# Reshaping a nanobody against a PucR helix-turn-helix protein

The surface this nanobody covers is mostly helical, with exposed hydrophobic side chains lying beside a run of polar ones. It belongs to a PucR C-terminal helix-turn-helix domain-containing protein from Eubacteriales.

Target: MDKNLLHTGISFIENDLNISKTSSYLFLHRNTLIYRLEKIKEILGLDIKTFKDAFIFYISIKSYFISKP

Starting nanobody: QVQLQESGGGLEQAGDSLRLSCAASGLTSSISAAGWFRQAPGKEREFVAYINFIFDVTYYTNSVKGRFTISRDNAKNTVYLQMNSLKPEDTAVYYCARSSRWGPPAPEGHYDYWGQGTQVTVSS

Numbering is sequential along each chain and follows no antibody scheme. The binder's CDR2 loop covers target His7 and reaches the hydrophobic patch around Ile10 and Phe65. Its CDR3 loop extends from that patch past target Glu14 to Tyr25.

All structures and binding outcomes here are computed predictions, not measurements. Each trial changes the parent, meaning the best binder design so far.

## Trial 1: isoleucine in place of Phe55

In CDR2, Phe55 nestles against target Leu6, His7, Ile10, Ile61 and Phe65. How does the isoleucine variant stack up against the parent?

Prediction: Far behind it. The variant has no reliable placement. Isoleucine is hydrophobic too, but its branched shape probably cannot replace a flat ring.

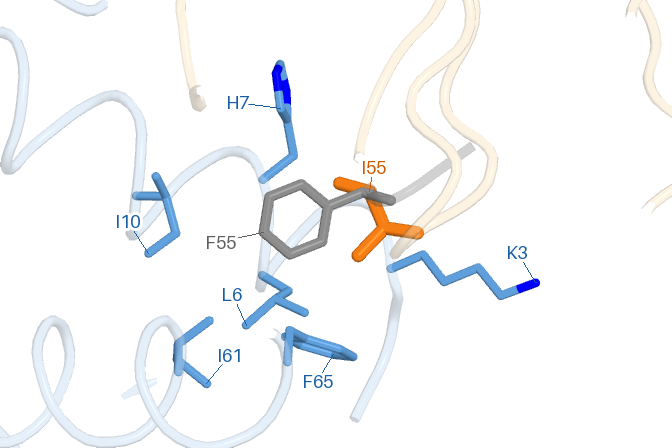
Isoleucine (orange) in place of Phe55 (gray), with target residues including His7, Ile10 and Phe65 in blue. These views use one predicted model apiece and draw its polar contacts as dashes; the description keeps to bonds found in a majority of the models.

## Trial 2: proline in place of Tyr59

Tyr59 of CDR2 hydrogen-bonds to target His7 and touches both it and Leu26. Claim: variant and parent bind about equally. True or false?

Prediction: False; the variant is expected to bind far worse. Its position is uncertain. Proline removes the ring and a backbone NH, possibly distorting the local strand.

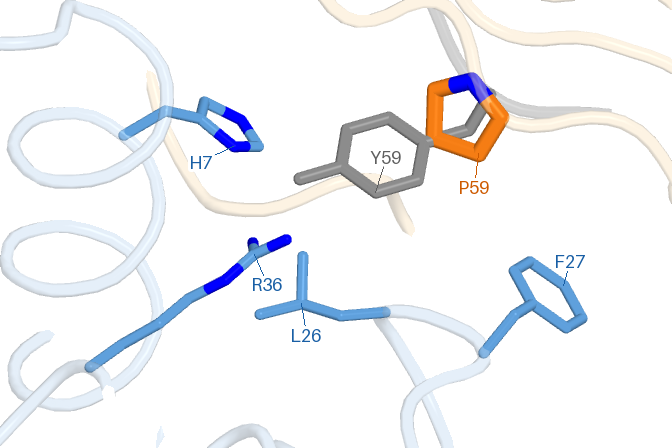
Proline in place of Tyr59, overlaid on the parent's pose near target His7, Leu26 and Phe27.

## Trial 3: tyrosine in place of Trp102

In CDR3, Trp102 lies against target Ile10, Lys62, Phe65 and Ile66, while its backbone hydrogen-bonds to His7 and Glu14. Evaluate tyrosine here: better binder, worse binder, or equivalent?

Prediction: A far worse binder. No dependable arrangement emerges. The smaller, hydroxyl-tipped ring may cover this largely nonpolar patch poorly.

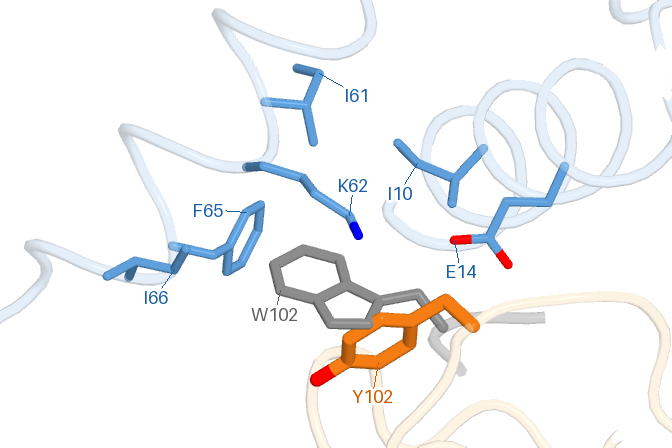
Tyrosine in place of Trp102, overlaid on the parent's pose near target Ile10, Lys62 and Phe65.

## Trial 4: isoleucine in place of Pro104

Pro104 of CDR3 touches target Ser11, Asn15, Tyr25 and Leu26. How does the isoleucine variant compare with the parent?

Prediction: Roughly level, so the parent stays. Ile104 rests against target Glu14 and Asn15, and binder Tyr59 loses its hydrogen bond to target His7. The proline ring appears dispensable, though a branched replacement brings no net gain.

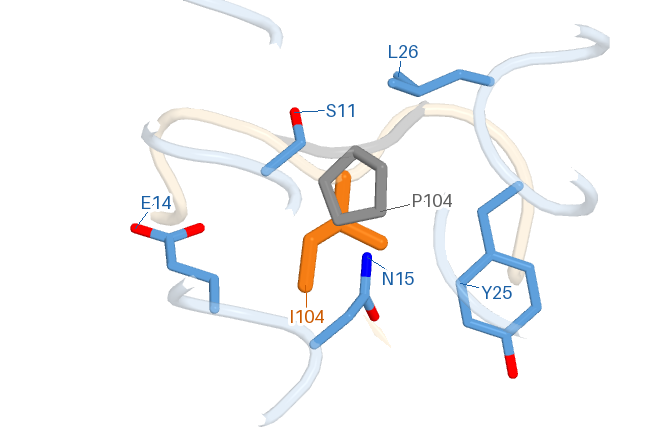
Isoleucine in place of Pro104, with target Glu14, Asn15 and Tyr25.

## Trial 5: valine in place of Trp102

The binder's Trp102 spreads its indole across target Ile10, Lys62, Phe65 and Ile66. Claim: valine serves about equally well. True or false?

Prediction: False; modelled binding is worse. The variant cannot be placed with confidence, and valine is probably too short to span the patch. The contacts do not explain why it costs less than tyrosine.

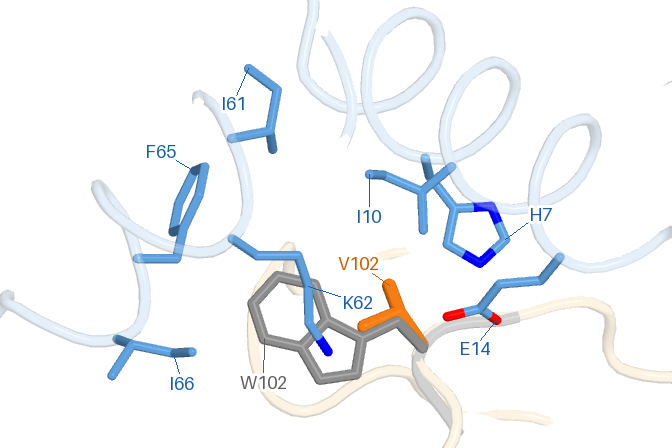
Valine in place of Trp102, with target Ile10, Phe65 and Ile66.

## Trial 6: aspartate in place of Asn52

Asn52 of CDR2 sits against target His7. Is the aspartate variant a better binder, a worse one, or equivalent?

Prediction: Far worse. Its docking is unresolved. Aspartate keeps the shape but swaps a hydrogen-bond donor for a negative charge, which may be costly to shield from water.

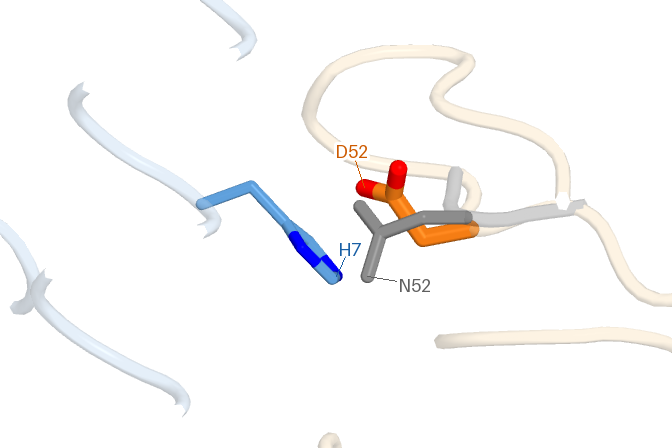
Aspartate in place of Asn52, beside target His7.

## Trial 7: tyrosine in place of Phe55

The binder's Phe55 meets target His7 and the hydrophobic Leu6, Ile10, Ile61 and Phe65. Where does the tyrosine variant stand relative to the parent?

Prediction: Far behind it. No trustworthy complex emerges. The only addition is a hydroxyl, which may lack room or a polar partner here.

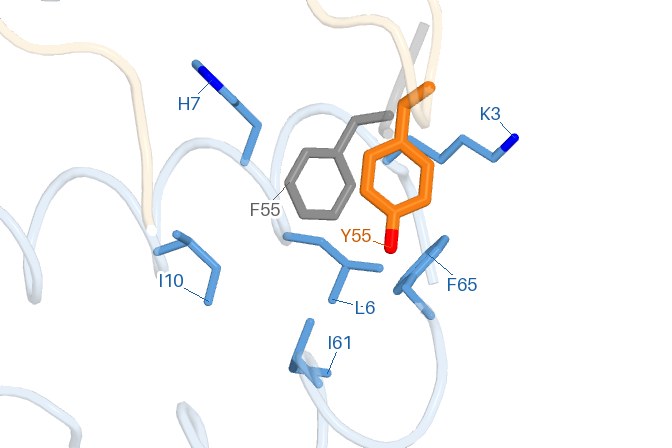
Tyrosine in place of Phe55, overlaid on the parent's pose near target Leu6, Ile10 and Ile61.

## Trial 8: arginine in place of Pro107

Pro107 of CDR3 leans on target Tyr25. Claim: the arginine variant binds about as well as the parent. True or false?

Prediction: False; computed binding is far worse. The new contacts are uncertain. Proline sits well against aromatic rings and stiffens loops, and flexible, charged arginine may sacrifice both benefits.

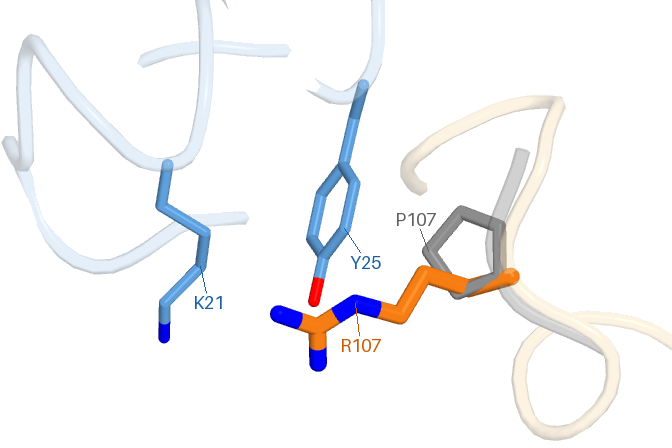
Arginine in place of Pro107, overlaid on the parent's pose near target Lys21 and Tyr25.

## Trial 9: aspartate in place of Val57

Val57 of CDR2 contacts target Lys3, Asn4 and His7. Evaluate aspartate here: better, worse, or equivalent?

Prediction: A far worse binder. It finds no well-defined position. Despite the nearby target lysine, this spot seems to favor nonpolar packing over a carboxylate.

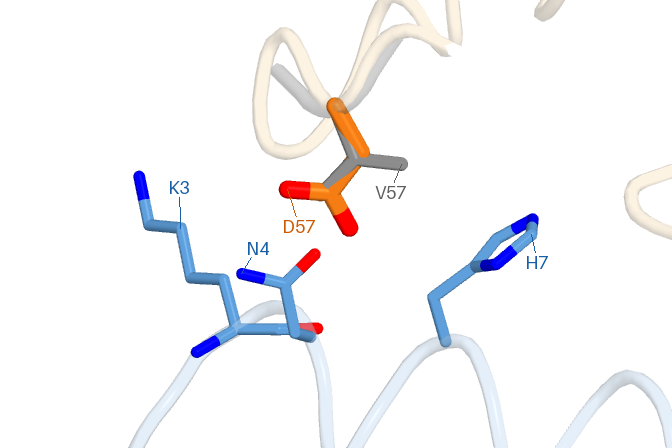
Aspartate in place of Val57, overlaid on the parent's pose near target Lys3, Asn4 and His7.

## Trial 10: asparagine in place of Phe55

Binder Phe55 covers the patch around target Ile10 and Ile61. How does the asparagine variant stack up against the parent?

Prediction: Far behind it. Its placement is unreliable. A small polar amide presumably offers these hydrophobic side chains little to rest against.

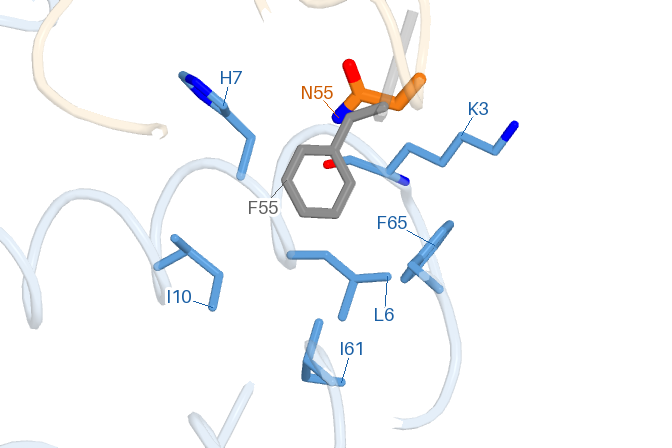
Asparagine in place of Phe55, overlaid on the parent's pose near target Ile10, Ile61 and Phe65.

## Trial 11: alanine in place of Pro104

The binder's Pro104 lies among target Ser11, Asn15, Tyr25 and Leu26. Claim: variant and parent bind about equally. True or false?

Prediction: False; the variant is expected to bind better and becomes the parent. Ala104 touches target Tyr25 and makes a backbone hydrogen bond to Ser11, although binder Tyr59 and Trp102 lose their hydrogen bonds to target His7. Isoleucine also frees a backbone NH, so alanine's small size is probably what lets the backbone approach.

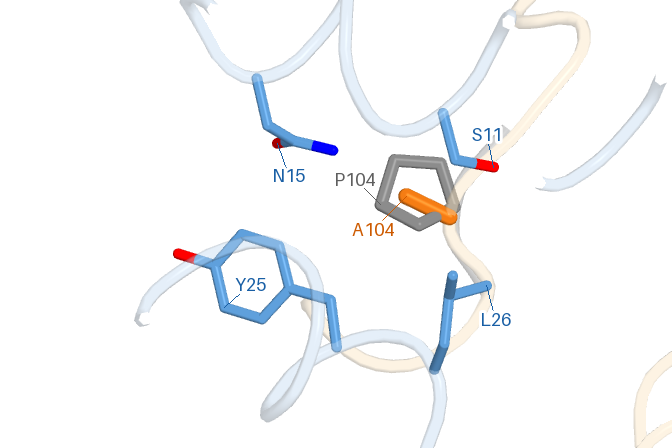
Alanine in place of Pro104, with target Ser11, Asn15 and Tyr25.

## Trial 12: histidine in place of Tyr59

Binder Tyr59 now rests on target His7 and Leu26 without a hydrogen bond. Does histidine make a better binder, a worse one, or an equivalent?

Prediction: A better binder, and the new parent. His59 contacts target Phe27, while binder Ala104 gains a backbone hydrogen bond to target Asn15 and contact with Leu26. Binder Pro105 leaves target Tyr25 and Leu26, and binder Ala106 leaves target Phe27. The smaller ring may let CDR3 settle differently.

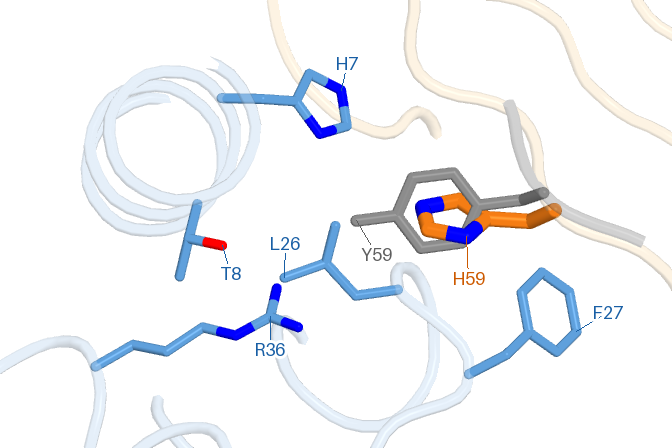
Histidine in place of Tyr59, with target His7, Leu26 and Phe27.

## Trial 13: phenylalanine in place of Arg101

In this parent, Arg101 of CDR3 hydrogen-bonds to target Asn15 and the backbone of Glu14. How does the phenylalanine variant compare?

Prediction: Behind the parent. Phe101 touches target Glu14 without those bonds, and binder Ala104 loses its bond to target Asn15 and its contact with Tyr25. This polar edge apparently prefers a hydrogen-bond donor.

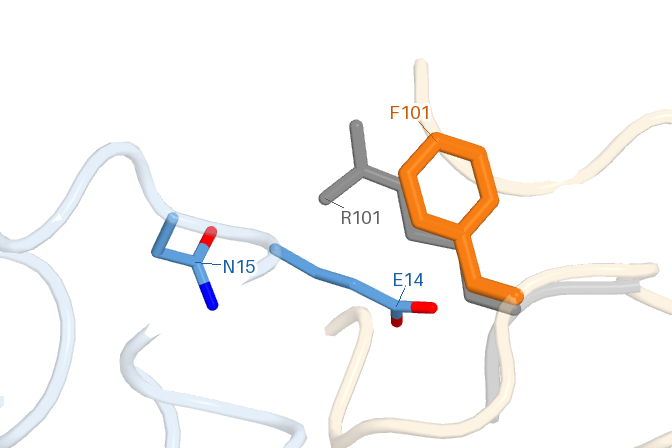
Phenylalanine in place of Arg101, with target Glu14 and Asn15.

## Trial 14: tyrosine in place of Phe55

With binder His59 and Ala104 present, Phe55 still contacts target Leu6, His7, Ile10, Ile61 and Phe65. Claim: the tyrosine variant matches this parent. True or false?

Prediction: False; modelled binding is far worse. Tyr55 keeps target Leu6, His7 and Phe65 but loses Ile10 and Ile61, suggesting that the hydroxyl stops the ring from seating fully.

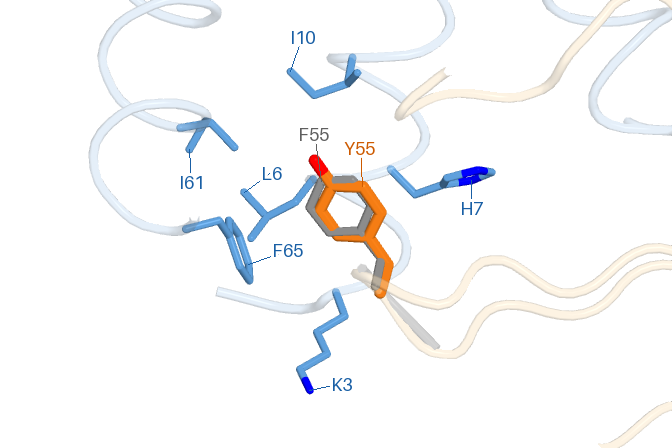
Tyrosine in place of Phe55, with target Leu6, Ile10 and Ile61.

## Trial 15: threonine in place of Ser32

Ser32 of CDR1 makes no lasting contact with the target. Evaluate threonine here: better, worse, or equivalent?

Prediction: Equivalent, and serine is kept. Thr32 has no consistent contact either, so its extra methyl group probably matters little.

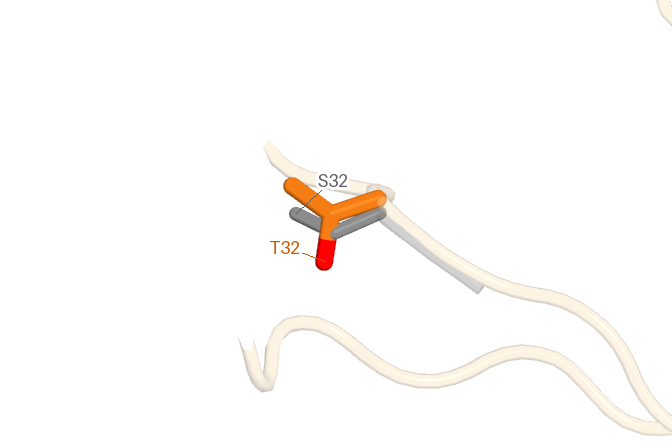
Threonine in place of Ser32, with no target residue close enough to show.

## Trial 16: proline in place of Ile54

Ile54 of CDR2 lies against target Phe65. Where does the proline variant stand relative to the parent?

Prediction: Behind it. Pro54 only grazes target Phe65, and binder Asp56 loses a salt bridge to target Lys3. Binder Ala104 lets go of target Asn15 and Leu26, while binder Trp102, Pro105 and Ala106 regain links to target His7, Leu26 and Phe27, respectively. Proline may reshape CDR2 and shift the whole interface.

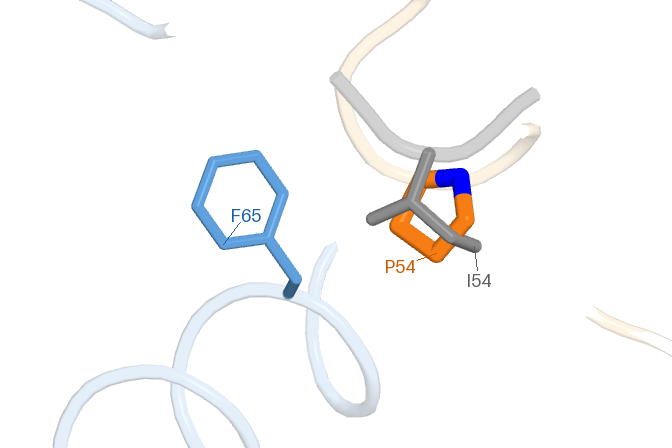
Proline in place of Ile54, beside target Phe65.

## Trial 17: histidine in place of Gly103

Gly103 of CDR3 hydrogen-bonds through its backbone to target Glu14. Claim: variant and parent bind about equally. True or false?

Prediction: False; the variant is expected to bind far worse. Its bound arrangement is unclear. Histidine may crowd the target helix or prevent a turn that glycine makes easily.

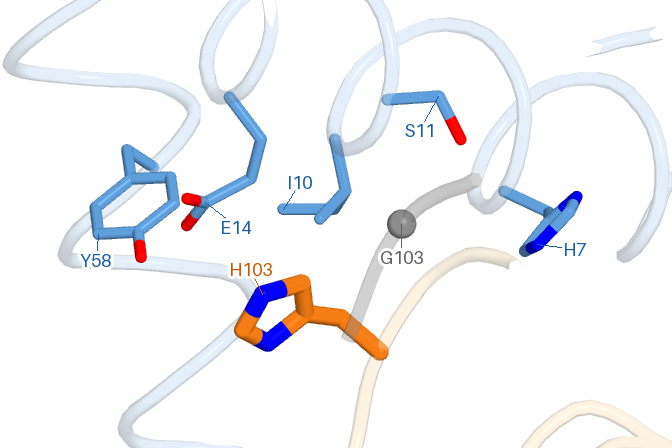
Histidine in place of Gly103, with target Ile10, Ser11 and Glu14.

## Trial 18: tyrosine in place of Ala104, valine in place of Pro107

In CDR3, Ala104 hydrogen-bonds to target Ser11 and Asn15 and touches Tyr25 and Leu26. Binder Pro107 also meets that tyrosine. Is the double variant better, worse, or equivalent?

Prediction: A far worse binder. No convincing placement emerges. Crowding at position 104 and a loosened loop at 107 are both plausible, but neither change can be blamed alone.

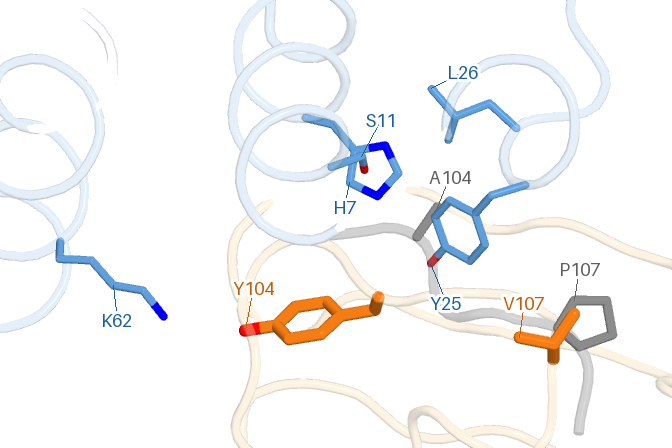
Tyrosine in place of Ala104 and valine in place of Pro107, with target Ser11, Tyr25 and Leu26.

## Trial 19: threonine in place of Ser99, aspartate in place of His110

Within CDR3, Ser99 has no persistent target contact, and His110 just brushes target Asn15 and Tyr25. How does the double variant stack up against the parent?

Prediction: Ahead of it, so both changes are kept. Thr99 makes no regular contact, Asp110 skims target Asn15, and binder Arg101 gains packing against target Glu14. The pair may help position the loop, but the contacts explain little, and neither change can take sole credit.

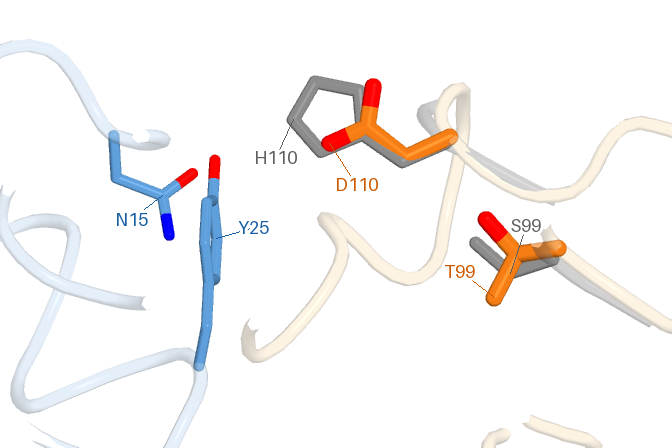
Threonine in place of Ser99 and aspartate in place of His110, with target Asn15 and Tyr25.

## The resulting design

The best design carries His59, Thr99, Ala104 and Asp110. It is predicted to bind far better than the starting nanobody, through a confidently modelled interface.

Final nanobody: QVQLQESGGGLEQAGDSLRLSCAASGLTSSISAAGWFRQAPGKEREFVAYINFIFDVTHYTNSVKGRFTISRDNAKNTVYLQMNSLKPEDTAVYYCARTSRWGAPAPEGDYDYWGQGTQVTVSS

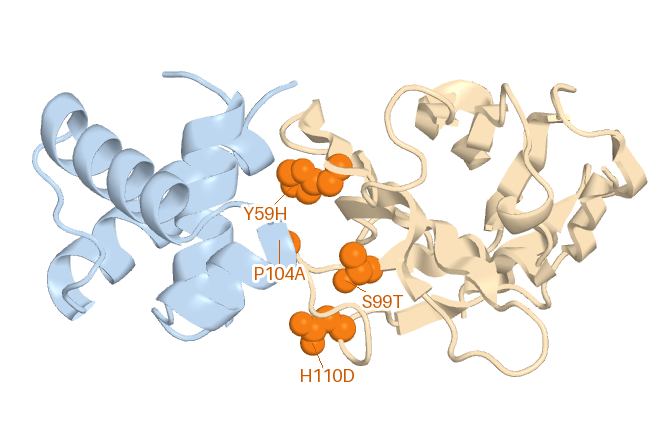
The final complex, with the target pale blue, the binder pale orange and the changed side chains as orange spheres.

## What this target wants from a binder

On the hydrophobic patch around target Phe65, the predictions favor binder Phe55 and Trp102, supported by Ile54. Shape seems to matter as well as hydrophobicity, since tyrosine and the branched replacements tried fall short at both aromatic positions. Near target His7, they favor neutral Asn52 and Val57 over aspartate, and beside target Phe27, a compact histidine at binder position 59.

Along target Ser11, Glu14 and Asn15, the predictions favor a closely approaching CDR3 backbone, with small Gly103 and Ala104, plus a hydrogen-bonding Arg101. They also support keeping binder Pro107 against target Tyr25 and adopting binder Thr99 and Asp110 as a pair.

They argue against proline at binder positions 54 and 59, phenylalanine at 101, bulk at 103 and arginine at 107.